The target is the protein TusC homolog.

Target sequence: MSKICIINTRPPYGSTAAKDALDTALVSASYDQDTSLLFLGDGIYQLMKGQQPEALPQKNPGAMFQALEMYGIENVLLCLEDMLDRGLQESDLTIPVQLLARKEIGGWLGQQDRVFNF

Starting binder sequence: SKIIEKLLDYYYDKKGNPEYKGEGYKERLLLRELLEGIKLSEKQLEKIARMFVFFIEEFGDDSKDLIKRILAFMKPEDAEKVIKEVIEILKSQ

All structures and binding outcomes here were computed, and none was measured in an experiment.

The first mutant of the binder combined E23M, F59Y and R69I. Originally, E23 and R69 formed salt bridges with the target's R10 and D23, respectively, while F59 packed against its P57 and A63. Predicted binding was weaker. The binder shifted, and none of the new residues held a steady contact. Lost charge pairing or a hydroxyl ill suited to a nonpolar patch could have been responsible. The starting design remained the baseline.

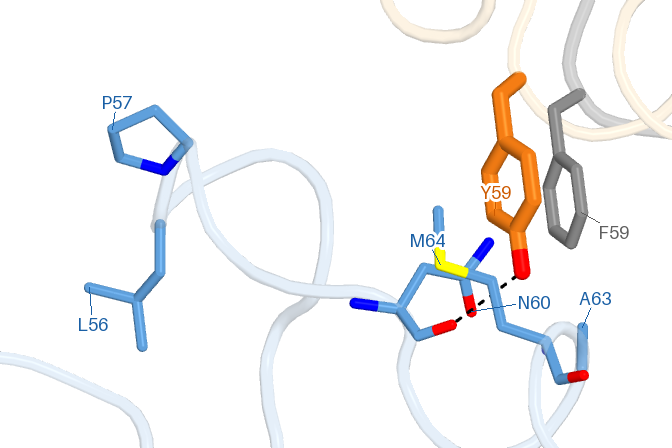
F59Y is shown near the target's P57, A63 and M64, with the old side chain gray, the new one orange and target residues blue. Throughout, dashed lines are the polar contacts of just the one model drawn; the text goes by what most predictions agree on, which may be fewer bonds.

The next mutant carried G24F, R50I and F59S. The backbone of G24 had hydrogen-bonded to the target's D20, R50 had grazed its M70, and F59 had rested on its P57 and A63. This mutant was expected to be a far weaker binder and was dropped. No reliable pose emerged, so any explanation is tentative: a bulky ring may not suit the glycine's loop, and serine offers little nonpolar surface.

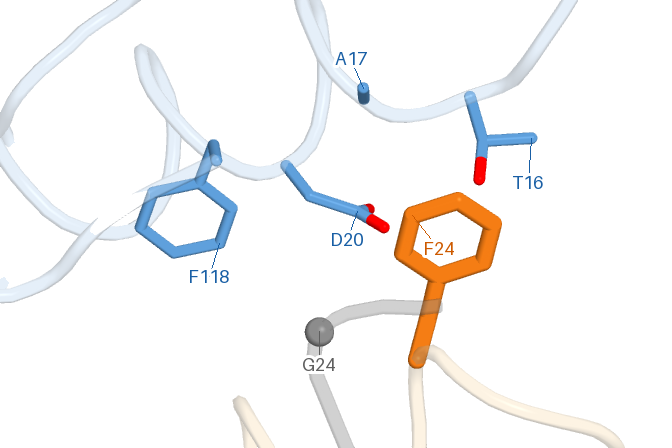
G24F is shown with the target's T16, A17, D20 and F118.

M74Y replaced a loop methionine that only brushed the target's Y31. Predicted affinity was essentially unchanged, and the baseline stood. The tyrosine packed against the target's V27, S30 and Y31 and hydrogen-bonded to S30. Losses elsewhere, including the packing of binder F54 on target A67, may have offset those gains.

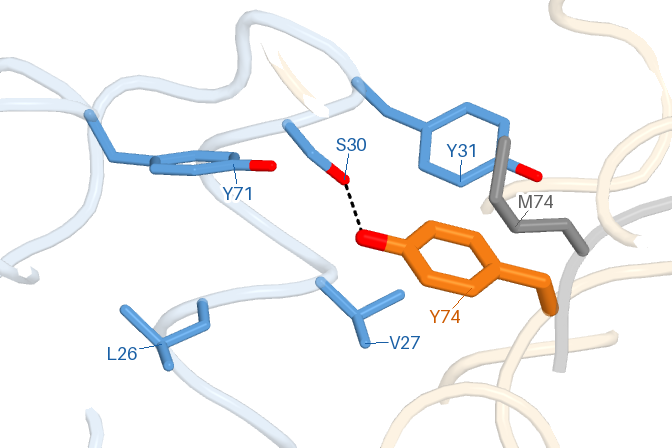
M74Y is shown with the target's V27, S30 and Y31.

L30K changed a leucine lying just within reach of the target's R114 and F116. It was computed to be about neutral and was not adopted. The lysine packed on F116, as its long hydrocarbon stem allows, but apparently added little.

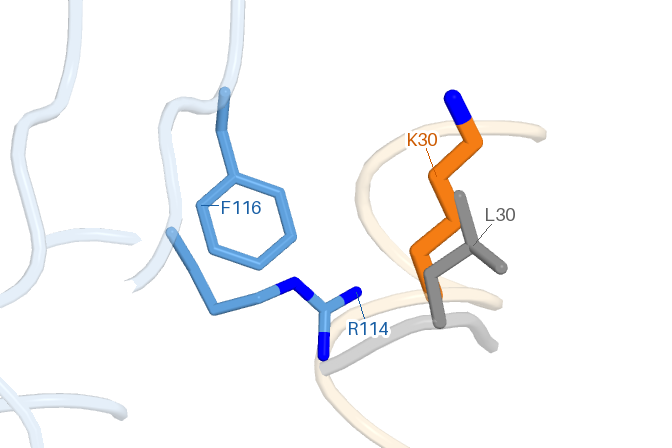
L30K is shown beside the target's R114 and F116.

L7I, L34Y and D62E were then made together. L7 had no steady target contact, L34 packed on the target's I4, and D62 was at the edge of its P57. Predicted affinity increased, and this mutant became the baseline. I7 still made no lasting contact. Y34 kept the packing on I4, extended it to the target's S2 and R114, and hydrogen-bonded to S2. E62, a methylene longer than aspartate, packed on the target's P57 and Q58 and hydrogen-bonded to the backbone of Q58 and K59. Greater reach at these two positions probably helped, although neither change was tested alone.

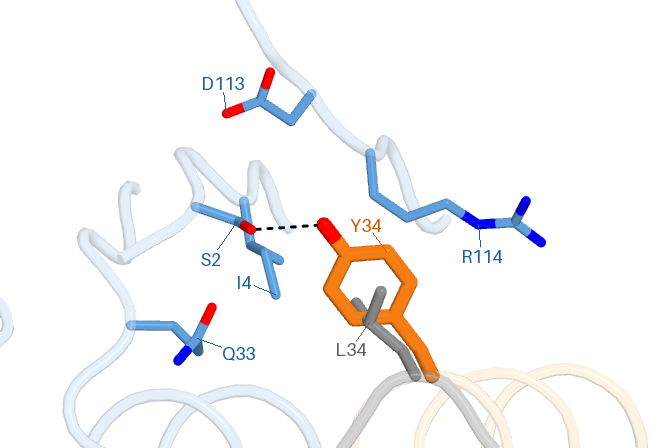
L34Y is shown with the target's S2, I4 and R114.

The following mutant contained L30E, L35A and I38V. L30 had skimmed the target's R114 and F116, while L35 and I38 both packed on its Y31, with L35 also reaching Q33. The combination was computed to be strongly unfavorable and was discarded. E30 gained a salt bridge to R114, but A35 no longer reached Q33 and V38 scarcely met Y31. The binder's E23 and G24 also lost backbone hydrogen bonds. The new charge pair seemingly could not make up for these losses and the thinner packing around Y31.

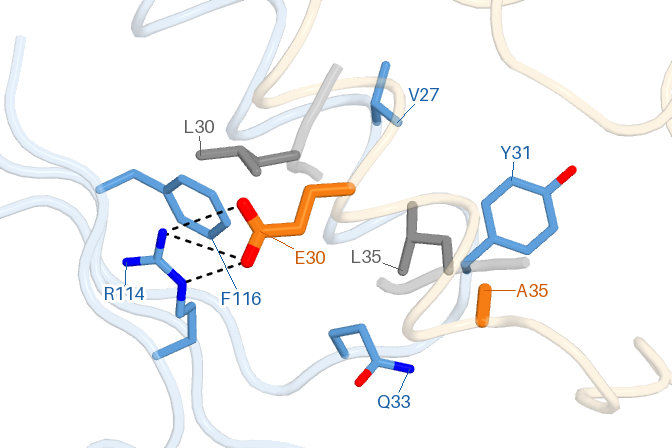
L35A and L30E are shown with the target's Y31, Q33, R114 and F116.

Next came E23A, F55R and F59I. E23 had bonded to the target's R10, T16 and D20, F55 had packed on its L26 and M64, and F59 had covered its P57, A63 and M64. Predicted binding was much weaker, so the baseline was retained. A23 touched the target's A17, R55 paired with its D23, and I59 moved to its K59. Both aromatic contacts with the nonpolar surface around M64 were gone, a likely cost that the new salt bridge did not repay.

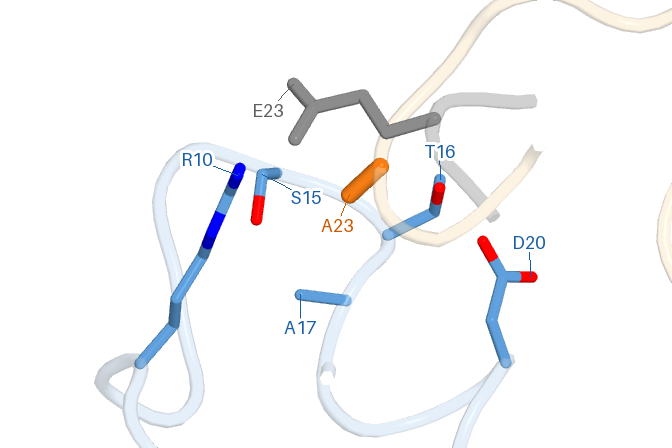
E23A is shown with the target's R10, T16, A17 and D20.

Another mutant combined Y34F, I48T and F59D. Y34 had hydrogen-bonded to the target's S2, I48 had packed on its S30, and F59 lay on the patch formed by its P57, A63 and M64. Predicted affinity decreased sharply, and the changes were set aside. Without a hydroxyl, F34 lost the bond to S2. T48 hydrogen-bonded to the target's Y71 instead of packing on S30, and D59 retained only P57. Placing a carboxylate against a nonpolar patch was plausibly costly, since it gives up water without finding a charged partner.

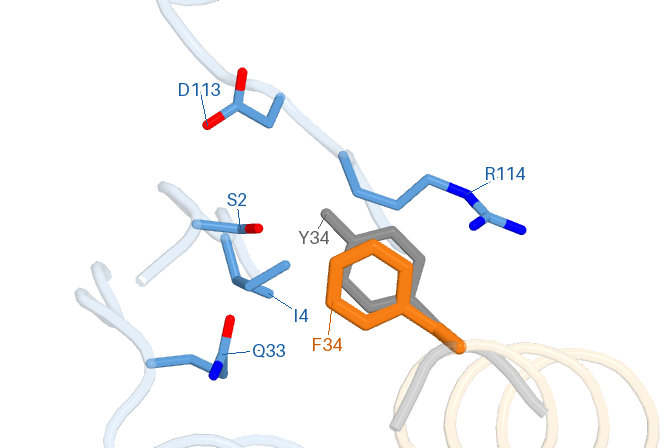
Y34F is shown with the target's S2, I4 and R114.

L30K and M74Y were then revisited alongside K47R. In the baseline, L30 lightly touched the target's R114 and F116, K47 packed on its Y71, and M74 packed on its Y31. The mutant was expected to be a stronger binder and became the new baseline. K30 lay against the target's F116, while Y74 packed on its V27 and Y31 and hydrogen-bonded to S30. R47 stayed on Y71, and its broad guanidinium group allowed a salt bridge to the target's D32 and a hydrogen bond to the backbone of A29. L30K and M74Y had each been neutral in the starting design, so the gain may have come from the arginine, the combination or the altered background.

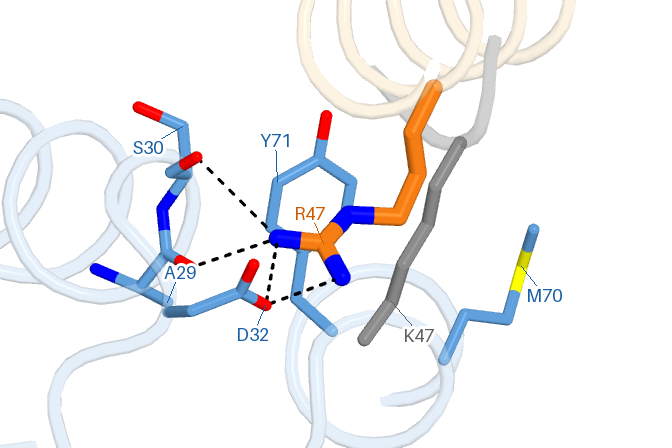
K47R is shown with the target's A29, D32 and Y71.

L31M altered a binder leucine seated among the target's T24, V27, S28 and F116. Predicted binding was stronger, and the change was carried into the baseline. The methionine kept T24, S28 and F116 but lost V27, so its own contacts did not explain the gain. Nearby, the binder's R28 gained a salt bridge to target D20, and its K30 hydrogen-bonded to the backbone of target V115. The flexible, unbranched side chain may have let this helix settle more comfortably.

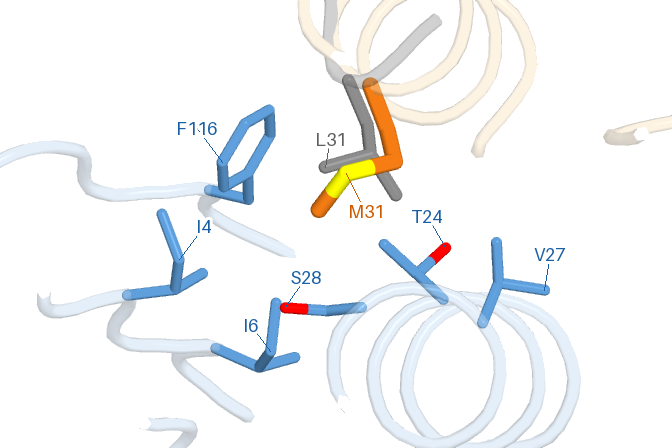
L31M is shown among the target's T24, V27, S28 and F116.

The next changes were Q44E, R69G and I70L. Q44 had hydrogen-bonded to the target's D32. R69 had packed on its K19 and D23, forming a salt bridge with the latter, and I70 had packed on its D23 and L26. Predicted affinity fell steeply, leaving the baseline in place. L70 preserved the isoleucine's contacts, but G69 made almost none. E44 put a negative charge beside D32, which also lost its salt bridge to binder R47. Repulsion and lost charge pairing were likely causes, and glycine may also have loosened its helix.

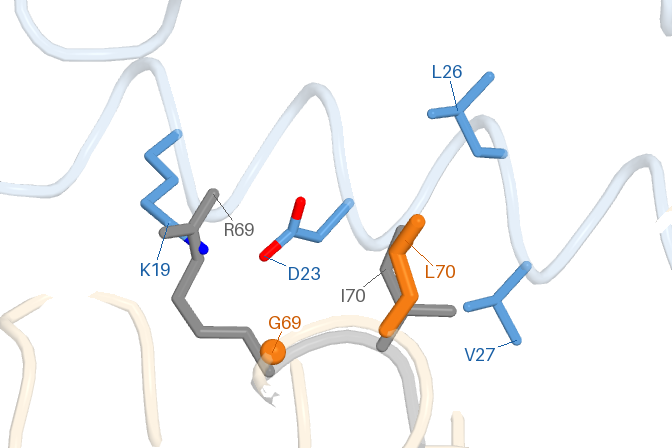
I70L and R69G are shown with the target's K19, D23 and L26.

E27L, R47I and F59L followed. E27 had lain along the target's F116, N117 and F118, R47 had engaged its D32 and Y71, and F59 had packed on its P57, A63 and M64. This set was computed to be highly unfavorable and was not kept. Of these partners, L27 retained only F118, I47 only Y71, and L59 only P57, though it also touched the target's N60. The aliphatic replacements probably covered too little surface, and isoleucine could not pair with D32.

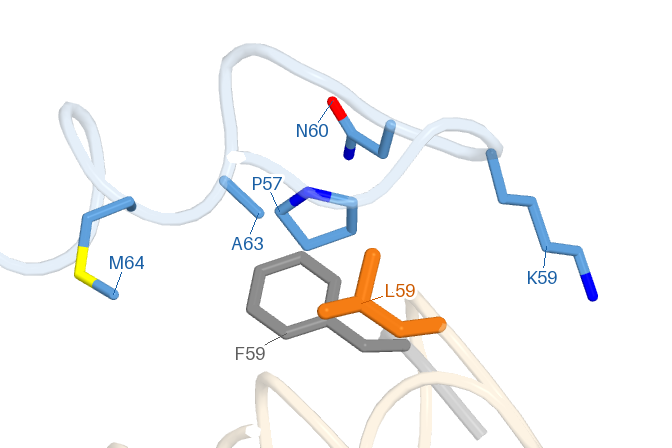
F59L is shown with the target's P57, N60, A63 and M64.

A further mutant carried R28V, I38K and E58D. R28 had formed salt bridges with the target's D20 and D23, I38 had packed on its Y31, and E58 had hydrogen-bonded to its N60 and packed on A63. Predicted binding was weaker, and the baseline held. The binder moved on the target. K38 still touched Y31, but V28 offered only packing, on the target's D20 and F118, and the shorter D58 lost the bond to N60. Removing these polar anchors may have allowed the shift.

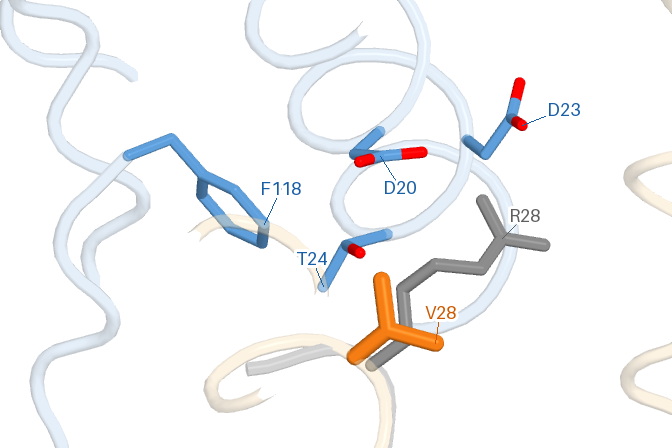
R28V is shown with the target's D20, D23 and F118.

E23N, L29K and R47K were examined next. E23 had hydrogen-bonded to the target's S15 and T16, L29 had no regular partner, and R47 contacted its D32 and Y71. Predicted affinity stayed about the same, so the baseline was kept. Neither N23 nor K29 held a steady contact, suggesting that the bonds made by E23 were dispensable. K47 maintained the salt bridge to D32 and the packing on Y71, so either basic residue appeared able to serve here.

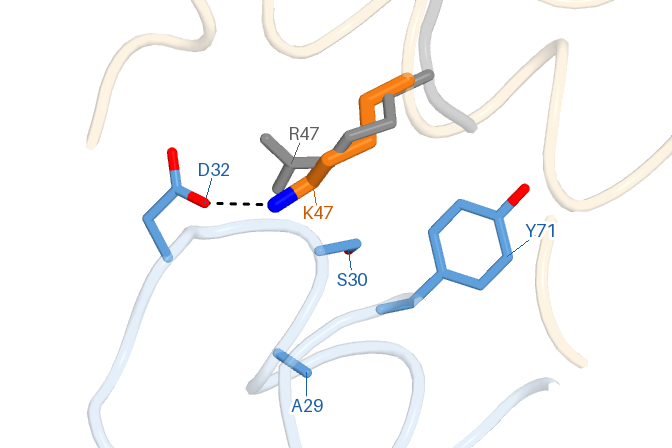
R47K is shown with the target's A29, D32 and Y71.

R47K was also combined with F59L and F73L. R47 had bridged the target's D32 and Y71, F59 had covered its P57, A63 and M64, and F73 had packed on its D23, T24 and V27. The mutant was expected to be a much weaker binder and was rejected. Its pose was too uncertain to assign contacts. Because R47K had been tolerated in the preceding mutant, the loss of one or both aromatic rings was the likelier cause.

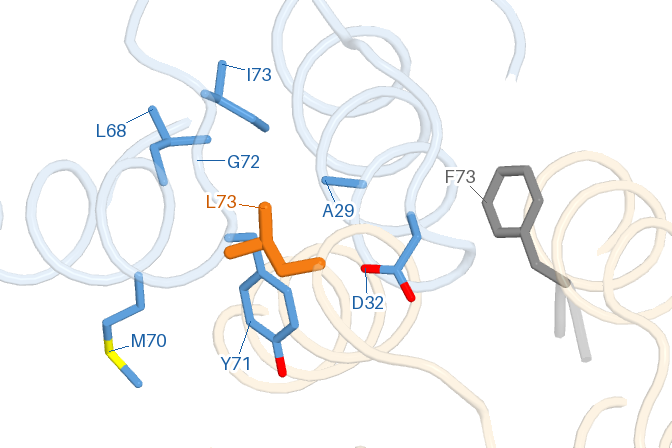
F73L is shown with the mutant laid onto the baseline's pose, along with target residues including A29, D32, M70 and Y71.

L40E, I48Y and E62Q formed another set. L40 had packed on the target's Y31 and I48 on its S30, while E62 had packed on its P57 and Q58 and bonded to the backbone of Q58 and K59. Predicted affinity decreased greatly, and the baseline was unchanged. E40 and Y48 kept the old partners, and Q62 kept the backbone bonds while losing the packing on Q58. These small differences did not explain so large a drop, although a charge against Y31 or crowding at S30 may have contributed.

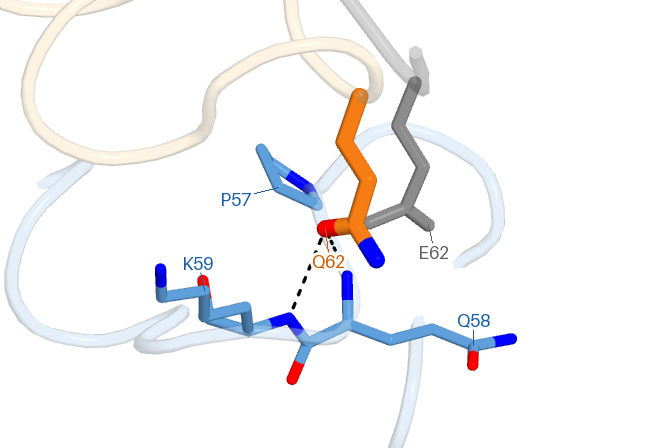
E62Q is shown with the target's P57, Q58 and K59.

The best design was therefore the baseline established by L31M, which also carried L7I, L30K, L34Y, K47R, D62E and M74Y. Its predicted binding was far stronger than that of the starting design, and its interface was modelled with confidence.

Final binder sequence: SKIIEKILDYYYDKKGNPEYKGEGYKERLKMREYLEGIKLSEKQLERIARMFVFFIEEFGDESKDLIKRILAFYKPEDAEKVIKEVIEILKSQ

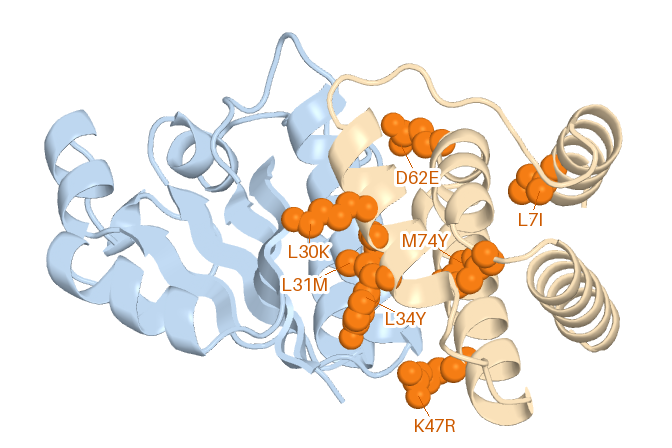
The final complex is shown with the target pale blue, the binder pale orange and the side chains that differ from the start as orange spheres.

Overall, the predictions favored broad nonpolar packing supported by well-placed polar groups. On the binder, this meant phenylalanines at 55, 59 and 73, with the first two near the target's M64 and the last against its T24 and V27. Every mutant that replaced F59 had weaker predicted binding, though each carried other changes too. Methionine was preferred to leucine at binder position 31, against the target's T24, S28 and F116, and the binder's L35, I38, L40 and Y74 surrounded the target's Y31.

Among polar contacts, the predictions favored designs with tyrosine at binder position 34 to reach target S2, and glutamates at 58 and 62 to reach the target's Q58–N60 loop. They also favored arginines at 28 and 69 facing the target's D20 and D23, and arginine or lysine at 47 facing its D32. Most of these preferences were inferred from combined changes. The predictions argued against shrinking the main hydrophobic side chains, placing charges on nonpolar patches, removing the basic partners of the target's aspartates, or setting an acid beside its D32.